Engineer: The target is a bacterial type III secretion system chaperone: MTTNQDAISIVSQALSHLGLQPPNSETESLSITLQDNTVIRIDVVNEGKRVCLWNEFMPWPDPEVEATVLENLLRLHALGTATDGASFAAKRETGSIIVFKSFPTAHLTADWLTEELESLVDLIFKAREVAATGRLNGADGSTDTDLADLSSLV

The starting minibinder is: SRISDFLKRLGIVAVIPQFGDHEVAVPVNATAEELEENRREVLEEMKDEPPEVIERVRRYFEEAIAAAQ

Here is the predicted structure of the unmutated complex.
């Protein structure tokens, strides 16, 4: 069994455990949709050596708020503790900021992947809340405790 | 059930497998009857796609409908 097949099997088991229709051998890529139209993509990458869960988190910010948004996301991302191991990145191809988790296939289980999917969804909603409630509103020099609060949640 | 609570809490409504450049949305908890209706709609949308892509989607639905019995 190839490494790609191992990764696909783990993904299929996770989806089946959740009562979701698993992919078959002819499925080329996969995503799930939440009721608010959030799309979580599930990719098998690096020749099956890694599984990646990711979301197109937001479009690249407008120039007037760009520095503030990027700084807030970098502060949230620090050491991965507030994000439970998730990362923010630029995705130049789509002009967006993405959030993702990546796992080596060798130690991945369906139960672990399911837990990480839940964690990523929870993070997406928290990160949207942070963007909505204060750090963007504080672009004019606010010393507000928003990101400190998120850090303490870890 | 735990699974139902997990889906409801996260708000998951569909899984979207891709075949070629075509994405196929499959609602969570679809019955065999709902899957048959979904298949009909998807294949109508794909009628101008290459036959090999259409056949891959047809096989996917055949497996999904069988599993939902």
């Amino acid at each position: 069994m190839t490494t790609n097949q191992d990764a696909i099997s783990i993904v299929s088991q996770a989806l089946s455990h959740l009562g979701l229709q698993p992919p078959n051998s002819e499925t080329e890529s996969l995503s799930i949709t939440l009721q608010d139209n959030t799309v979580i993509r599930i990719d098998v990458v690096n020749e099956g050596k890694r599984v990646c869960l990711w979301n197109e988190f937001m479009p690249w910010p407008d120039p007037e708020v760009e520095a503030t948004v990027l700084e807030n996301l970098l502060r949230l991302h620090a050491l991965g503790t507030a994000t439970d191991g998730a990362s923010f990145a630029a995705k130049r191809e789509t002009g967006s900021i993405i959030v993702f988790k990546s796992f080596p296939t060798a130690h991945l289980t369906a139960d672990w992947l399911t837990e990480e999917l839940e964690s990523l969804v929870d993070l997406i909603f928290k990160a949207r809340e942070v963007a909505a409630t204060g750090r963007l509103n504080g672009a004019d020099g606010s010393t507000d405790t928003d990101l400190a609060d998120l850090s303490s949640l870890v | 059930s735990r699974i139902s609570d997990f889906l409801k809490r996260l708000g998951i409504v569909a899984v979207i497998p891709q075949f070629g450049d075509h994405e196929v949305a499959v609602p969570v908890n679809a019955t065999a009857e709902e899957l048959e209706e979904n298949r009909r709609e998807v294949l109508e949308e794909m009628k101008d796609e290459p036959p090999e892509v259409i056949e891959r989607v047809r096989r996917y639905f055949e497996e999904a409908i069988a599993a939902a019995q």

Analyst: Every structure and outcome here comes from a model predicting and rating the interface, not from measurement.

Engineer: What happens when the binder takes valine 13 to isoleucine, alanine 14 to tyrosine and tyrosine 60 to lysine?

Analyst: Predicted binding is far weaker, with no reliable placement on the target. In the parent sequence, binder Val13 and Ala14 form backbone hydrogen bonds with target Thr33, and binder Tyr60, in the third helix, rests against target Gln21. Either site could be responsible.

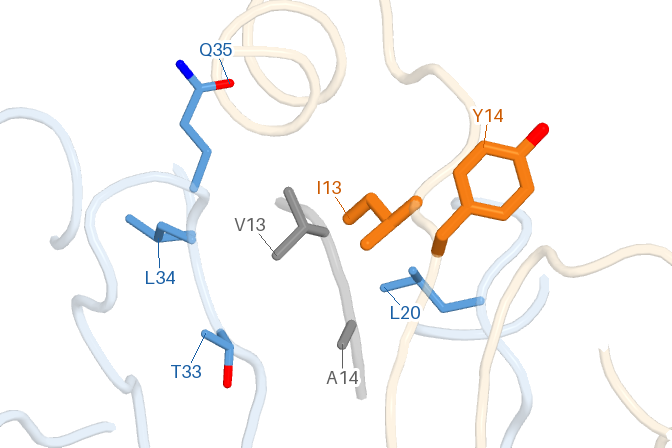
Valine 13 to isoleucine and alanine 14 to tyrosine overlaid on the parent pose, with old side chains gray, new ones orange, and target Leu20, Thr33, Leu34 and Gln35 blue. Here and below, any dashes link polar atoms that lie close in one sampled model; the text counts only contacts that most of the models share.

Engineer: What about isoleucine 12 to tryptophan, isoleucine 16 to lysine and arginine 59 to asparagine?

Analyst: This mutant is much less likely to bind, by the model, and has no dependable pose. Binder loop residue Ile12 normally nestles against target Leu20, Ile32 and Leu34, where tryptophan may be too bulky. Binder Arg59's salt bridge to target Glu26 is also removed.

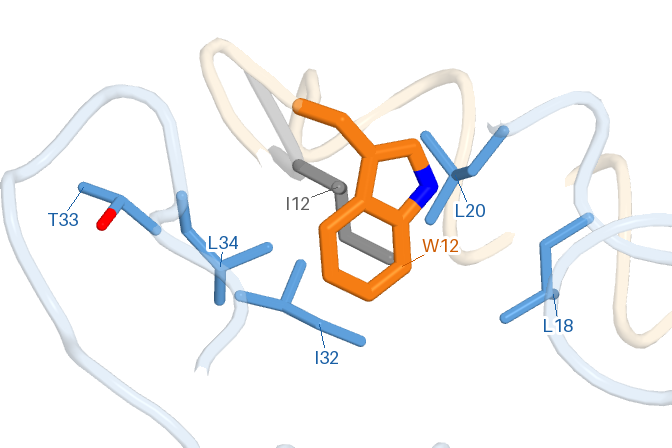
Isoleucine 12 to tryptophan beside target Leu20, Ile32 and Leu34.

Engineer: And valine 13 to tryptophan with alanine 14 to threonine?

Analyst: It is predicted to bind far worse, with no convincing complex. Both positions pair with the target strand at Thr33, and binder Val13 also touches target Leu34 and Gln35. Larger side chains may disturb that pairing.

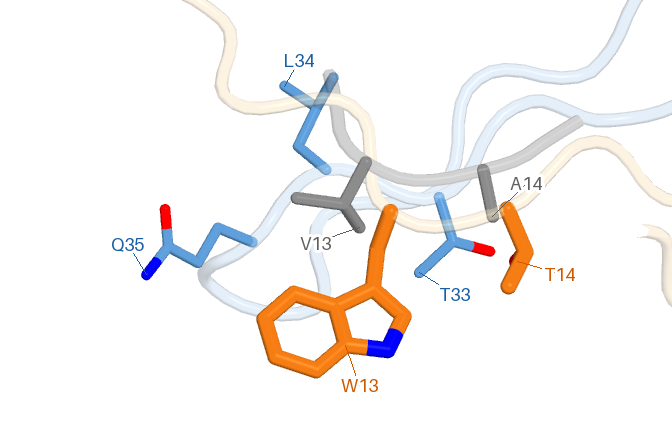
Valine 13 to tryptophan and alanine 14 to threonine beside target Thr33, Leu34 and Gln35.

Engineer: How do tyrosine 60 to tryptophan and glutamate 63 to arginine fare?

Analyst: The calculation strongly disfavors them and cannot place the binder reliably. The original tyrosine touches target Gln21, and the glutamate hydrogen-bonds to target Asn24. Extra bulk or reversed charge may not suit this target loop.

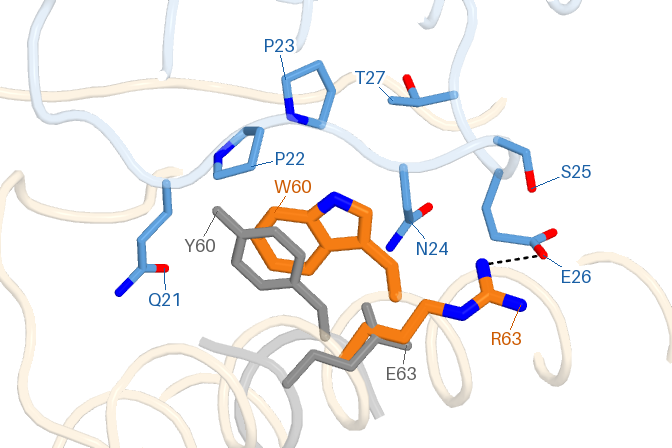
Tyrosine 60 to tryptophan and glutamate 63 to arginine along target Gln21 through Thr27.

Engineer: What of isoleucine 16 to valine, arginine 56 to alanine and alanine 64 to valine?

Analyst: Predicted binding is stronger, and this becomes the parent sequence. Binder Val16 keeps the backbone bond to target Ser31, and binder Val64 still meets target Gln21. Shortening position 56 gives up a salt bridge to target Glu28, but binder Val15 and Pro17 gain contact with target Leu20 and Pro23, respectively. The binder may settle better against that loop, though no substitution can be credited alone.

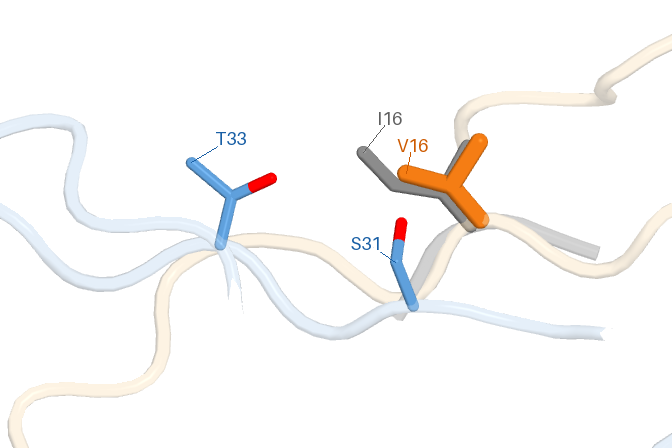
Isoleucine 16 to valine beside target Ser31 and Thr33.

Engineer: What about arginine 9 to lysine, proline 17 to isoleucine and glutamate 52 to asparagine?

Analyst: The mutant is predicted to bind worse. Binder Lys9 does not keep the arginine's salt bridge to target Glu118, a plausible cause. Binder Ile17 still touches target Pro23, and position 52 has no stable contact either way.

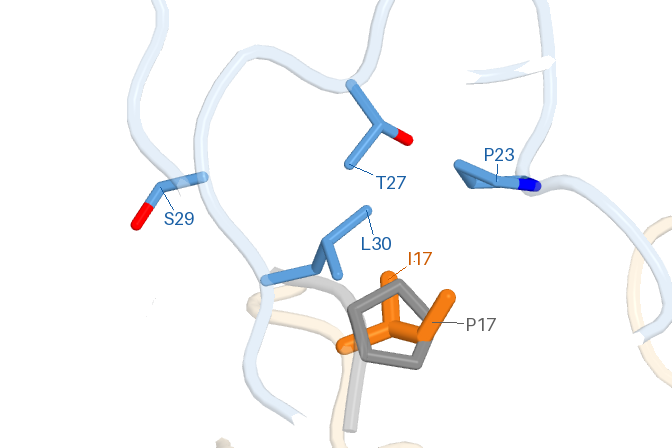
Proline 17 to isoleucine near target Pro23, Thr27, Ser29 and Leu30.

Engineer: And isoleucine 12 to methionine, valine 16 back to isoleucine and valine 28 to threonine?

Analyst: Predicted binding is far weaker, and the pose is uncertain. Binder Ile12 and Val28 both touch target Leu20 in the parent sequence, so flexible methionine or polar threonine may cover it poorly. Isoleucine at 16 is less suspect, since the starting design docks with it.

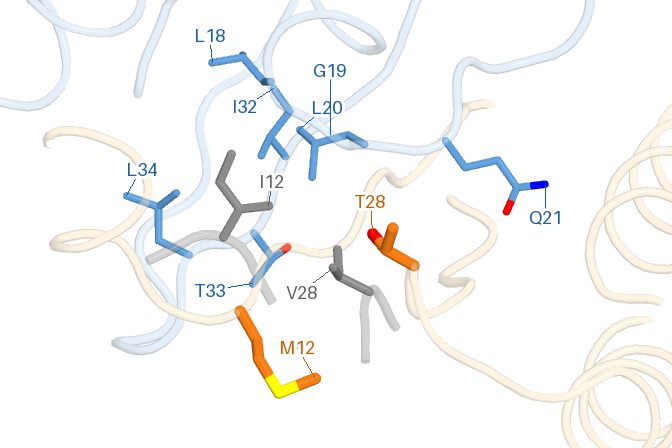
Isoleucine 12 to methionine and valine 28 to threonine around target Leu20, Ile32 and Leu34.

Engineer: What follows from leucine 10 to tryptophan, glycine 11 to arginine and proline 17 to glutamine?

Analyst: The model makes binding much less likely. Binder Trp10 reaches target Phe125 but abandons target Leu18 and Glu118, while binder Arg11 retains the backbone bond to target Gln35. Binder Gln17 bonds to target Asn24, yet neighboring binder Gln18 loses target Ser29, suggesting the strand's end is pulled away.

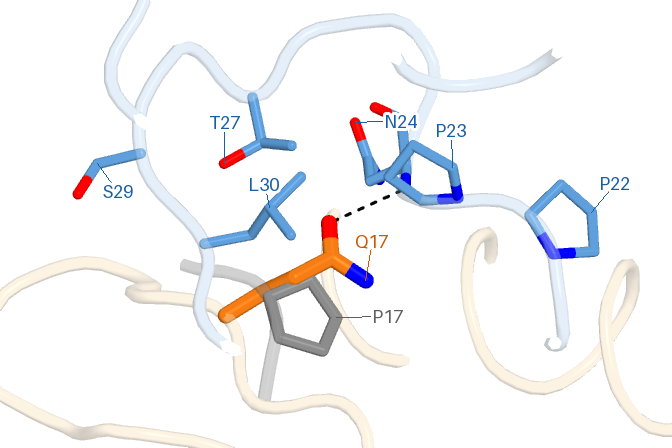
Proline 17 to glutamine near target Pro23, Asn24, Thr27 and Ser29.

Engineer: How about glycine 11 to serine with alanine 56 to serine?

Analyst: Predicted binding is essentially unchanged, so the parent sequence stays. Binder Ser11 and Ser56 add hydrogen bonds to target Gln35 and Asn24, respectively, while binder Leu10 loses contact with target Glu118. The new bonds may merely replace bonds to water.

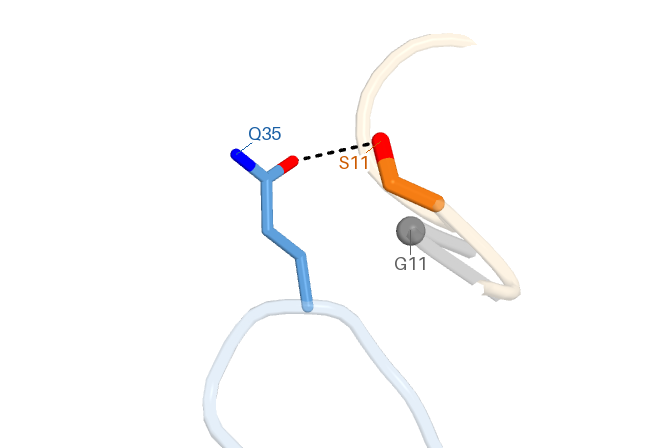
Glycine 11 to serine beside target Gln35.

Engineer: And isoleucine 12 to lysine with glutamate 63 to aspartate?

Analyst: This pair is heavily disfavored by the calculation, with no trustworthy pose. Lysine would bring a charge against the target's nonpolar Leu20, Ile32 and Leu34. Aspartate may also be too short to keep the glutamate's hydrogen bond to target Gln21.

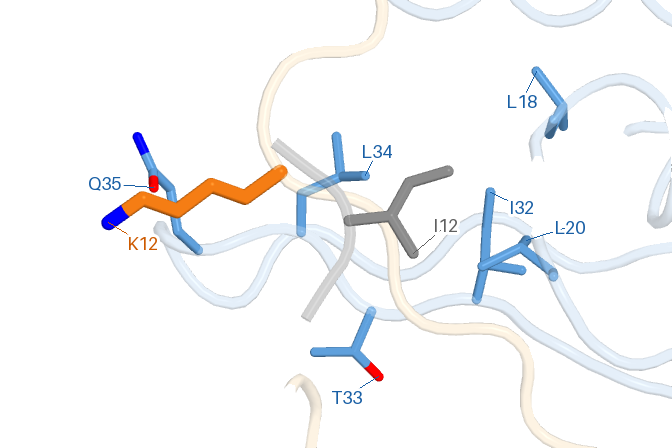
Isoleucine 12 to lysine overlaid on the parent pose, near target Leu20, Ile32 and Leu34.

Engineer: What do valine 28 to leucine and arginine 59 to methionine do?

Analyst: Predicted binding is weaker. Binder Leu28 still meets target Leu20, while binder Met59 loses a faint contact with target Asn24. Binder Tyr60's hydrogen bond to the backbone of target Gln21 also goes, but these small changes do not clearly explain the result.

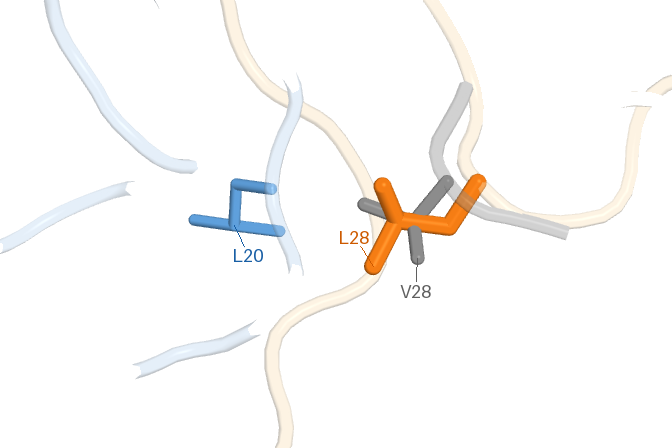
Valine 28 to leucine beside target Leu20.

Engineer: What about phenylalanine 6 to glycine with phenylalanine 19 to methionine?

Analyst: This mutant is more likely to bind, by the model, and becomes the parent sequence. In the binder's first helix, Gly6 only grazes target Leu18, where the ring used to rest. Binder Met19, like its predecessor, just brushes the target around Thr27. Binder Tyr60's hydrogen bond disappears here too, and the contacts do not explain the gain.

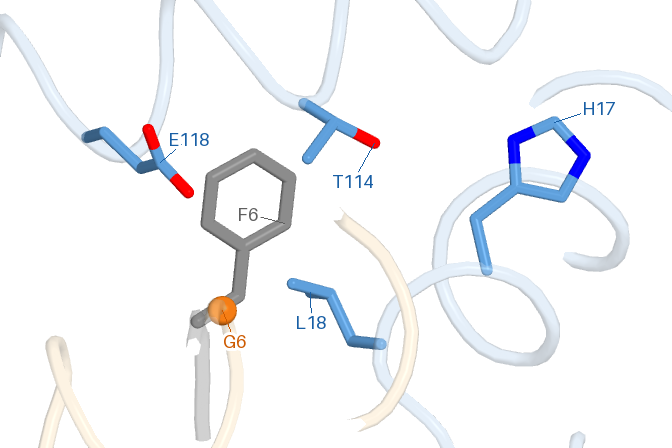
Phenylalanine 6 to glycine near target His17, Leu18, Thr114 and Glu118.

Engineer: And isoleucine 3 to leucine with leucine 7 to glycine?

Analyst: The calculation favors them, and both join the parent sequence. The old residues only skim the target, as does the new glycine, but binder Leu3 now lies against target Leu20. Binder Ser4 gains hydrogen bonds to the backbone of target His17 and Leu18. Removing bulk at 7 may let the binder's opening loop approach, though neither substitution is isolated.

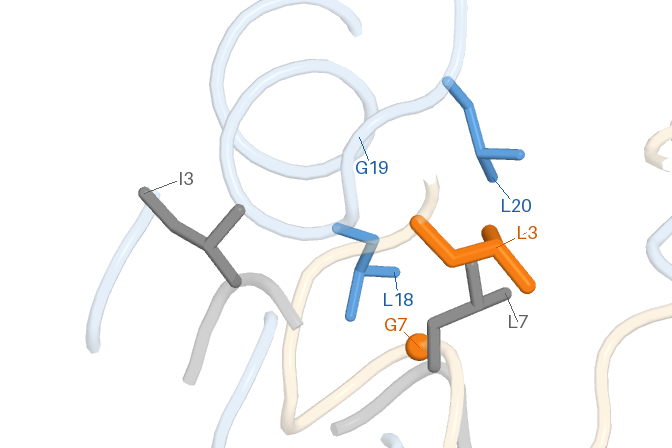
Isoleucine 3 to leucine and leucine 7 to glycine near target Leu18, Gly19 and Leu20, with the old binder overlaid on the new pose.

Engineer: How do glutamine 18 to glycine and glutamate 63 to glutamine fare?

Analyst: The mutant is predicted to bind far worse and has no reliable placement. Binder Gln18 normally lies against target Ser29 and pairs with its backbone, whereas binder Glu63 hardly reaches target Gln21. Glycine may loosen the strand, although the other substitution could contribute.

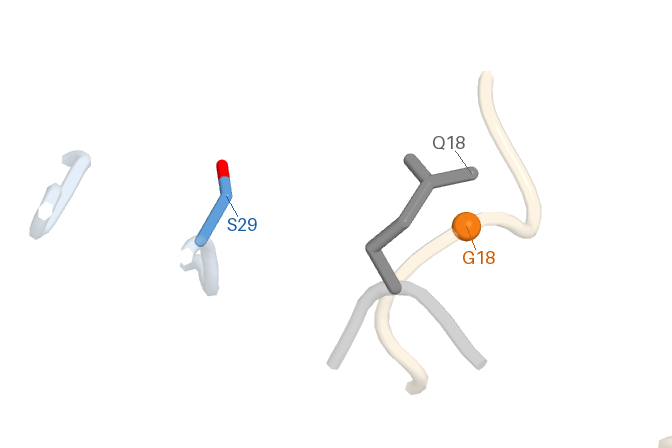
Glutamine 18 to glycine beside target Ser29.

Engineer: What of serine 1 to leucine with proline 17 to glutamate?

Analyst: Predicted binding is much weaker. Binder Leu1 gains contact with target Leu20 and Gln21, and binder Glu17 hydrogen-bonds to target Asn24 and Thr27. However, binder Val15 leaves target Leu20, and binder Gln18 loses target Ser29. As with glutamine at 17, new polar bonds seem to come at the expense of strand pairing.

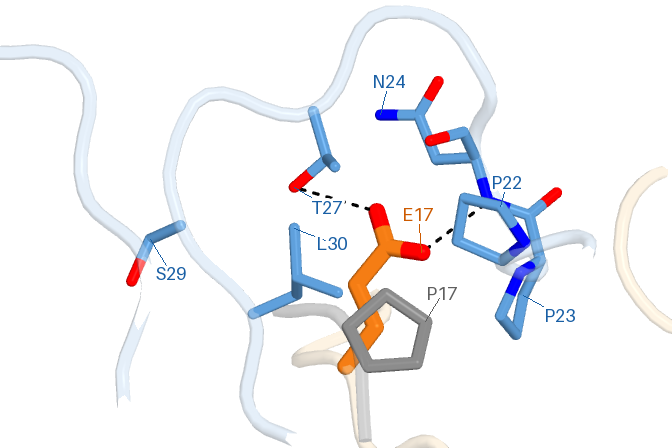
Proline 17 to glutamate near target Pro23, Asn24, Thr27 and Ser29.

Engineer: And leucine 10 to alanine, valine 13 to alanine and alanine 14 to isoleucine?

Analyst: Binding is far less likely, by the model, with no credible pose. Binder Leu10 spans target Leu18, Leu117, Glu118 and Val121, which alanine probably cannot do. The other substitutions may also weaken pairing at target Thr33.

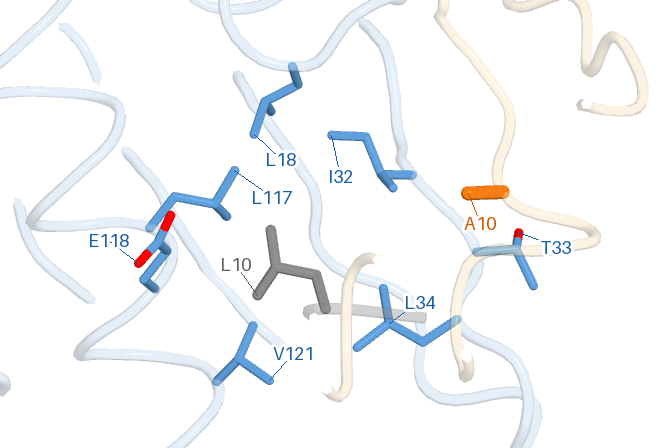
Leucine 10 to alanine overlaid on the parent pose, near target Leu18, Leu117, Glu118 and Val121.

Engineer: Which design is best overall?

Analyst: It combines isoleucine 3 to leucine, phenylalanine 6 to glycine, leucine 7 to glycine, isoleucine 16 to valine, phenylalanine 19 to methionine, arginine 56 to alanine and alanine 64 to valine. It is predicted to bind far better than the start, with a confidently modelled interface.

Its sequence is: SRLSDGGKRLGIVAVVPQMGDHEVAVPVNATAEELEENRREVLEEMKDEPPEVIEAVRRYFEEVIAAAQ

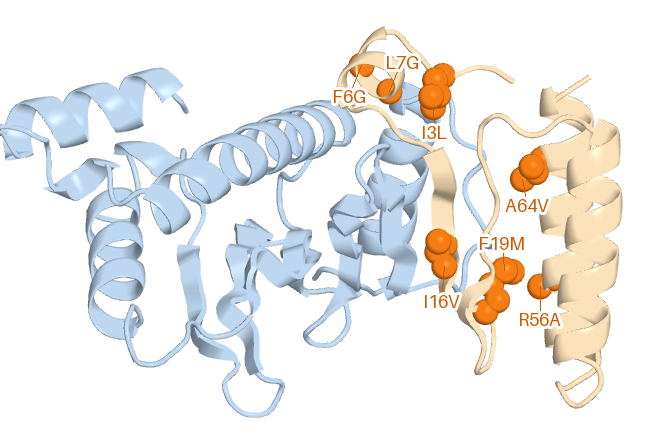
The whole final complex, with the target pale blue, the binder pale orange and side chains that differ from the start as orange spheres.

Engineer: What does this target want from a binder?

Analyst: The predictions favor backbone pairing from binder Gly11 through Gln18 along target Gln35, Thr33, Ser31 and Ser29, with compact side chains at binder Val13, Ala14 and Val16. They favor aliphatic residues on the nonpolar surface: binder Leu3, Ile12 and Val15 around target Leu20, and binder Leu10 against the target helices. Binder Pro17, Tyr60 and Val64 cover the target loop from Gln21 to Pro23. Binder Ser4 bonds to the target backbone, while binder Arg9 and Glu23 form salt bridges with target Glu118 and Arg41, respectively.

The predictions disfavor mutants that replace binder Leu10 or Ile12, enlarge positions 13 and 14, put long polar side chains at 17 or put glycine at 18. Since substitutions always come in groups, these preferences are inferences, but added contacts do not appear to repay lost pairing at target Ser29.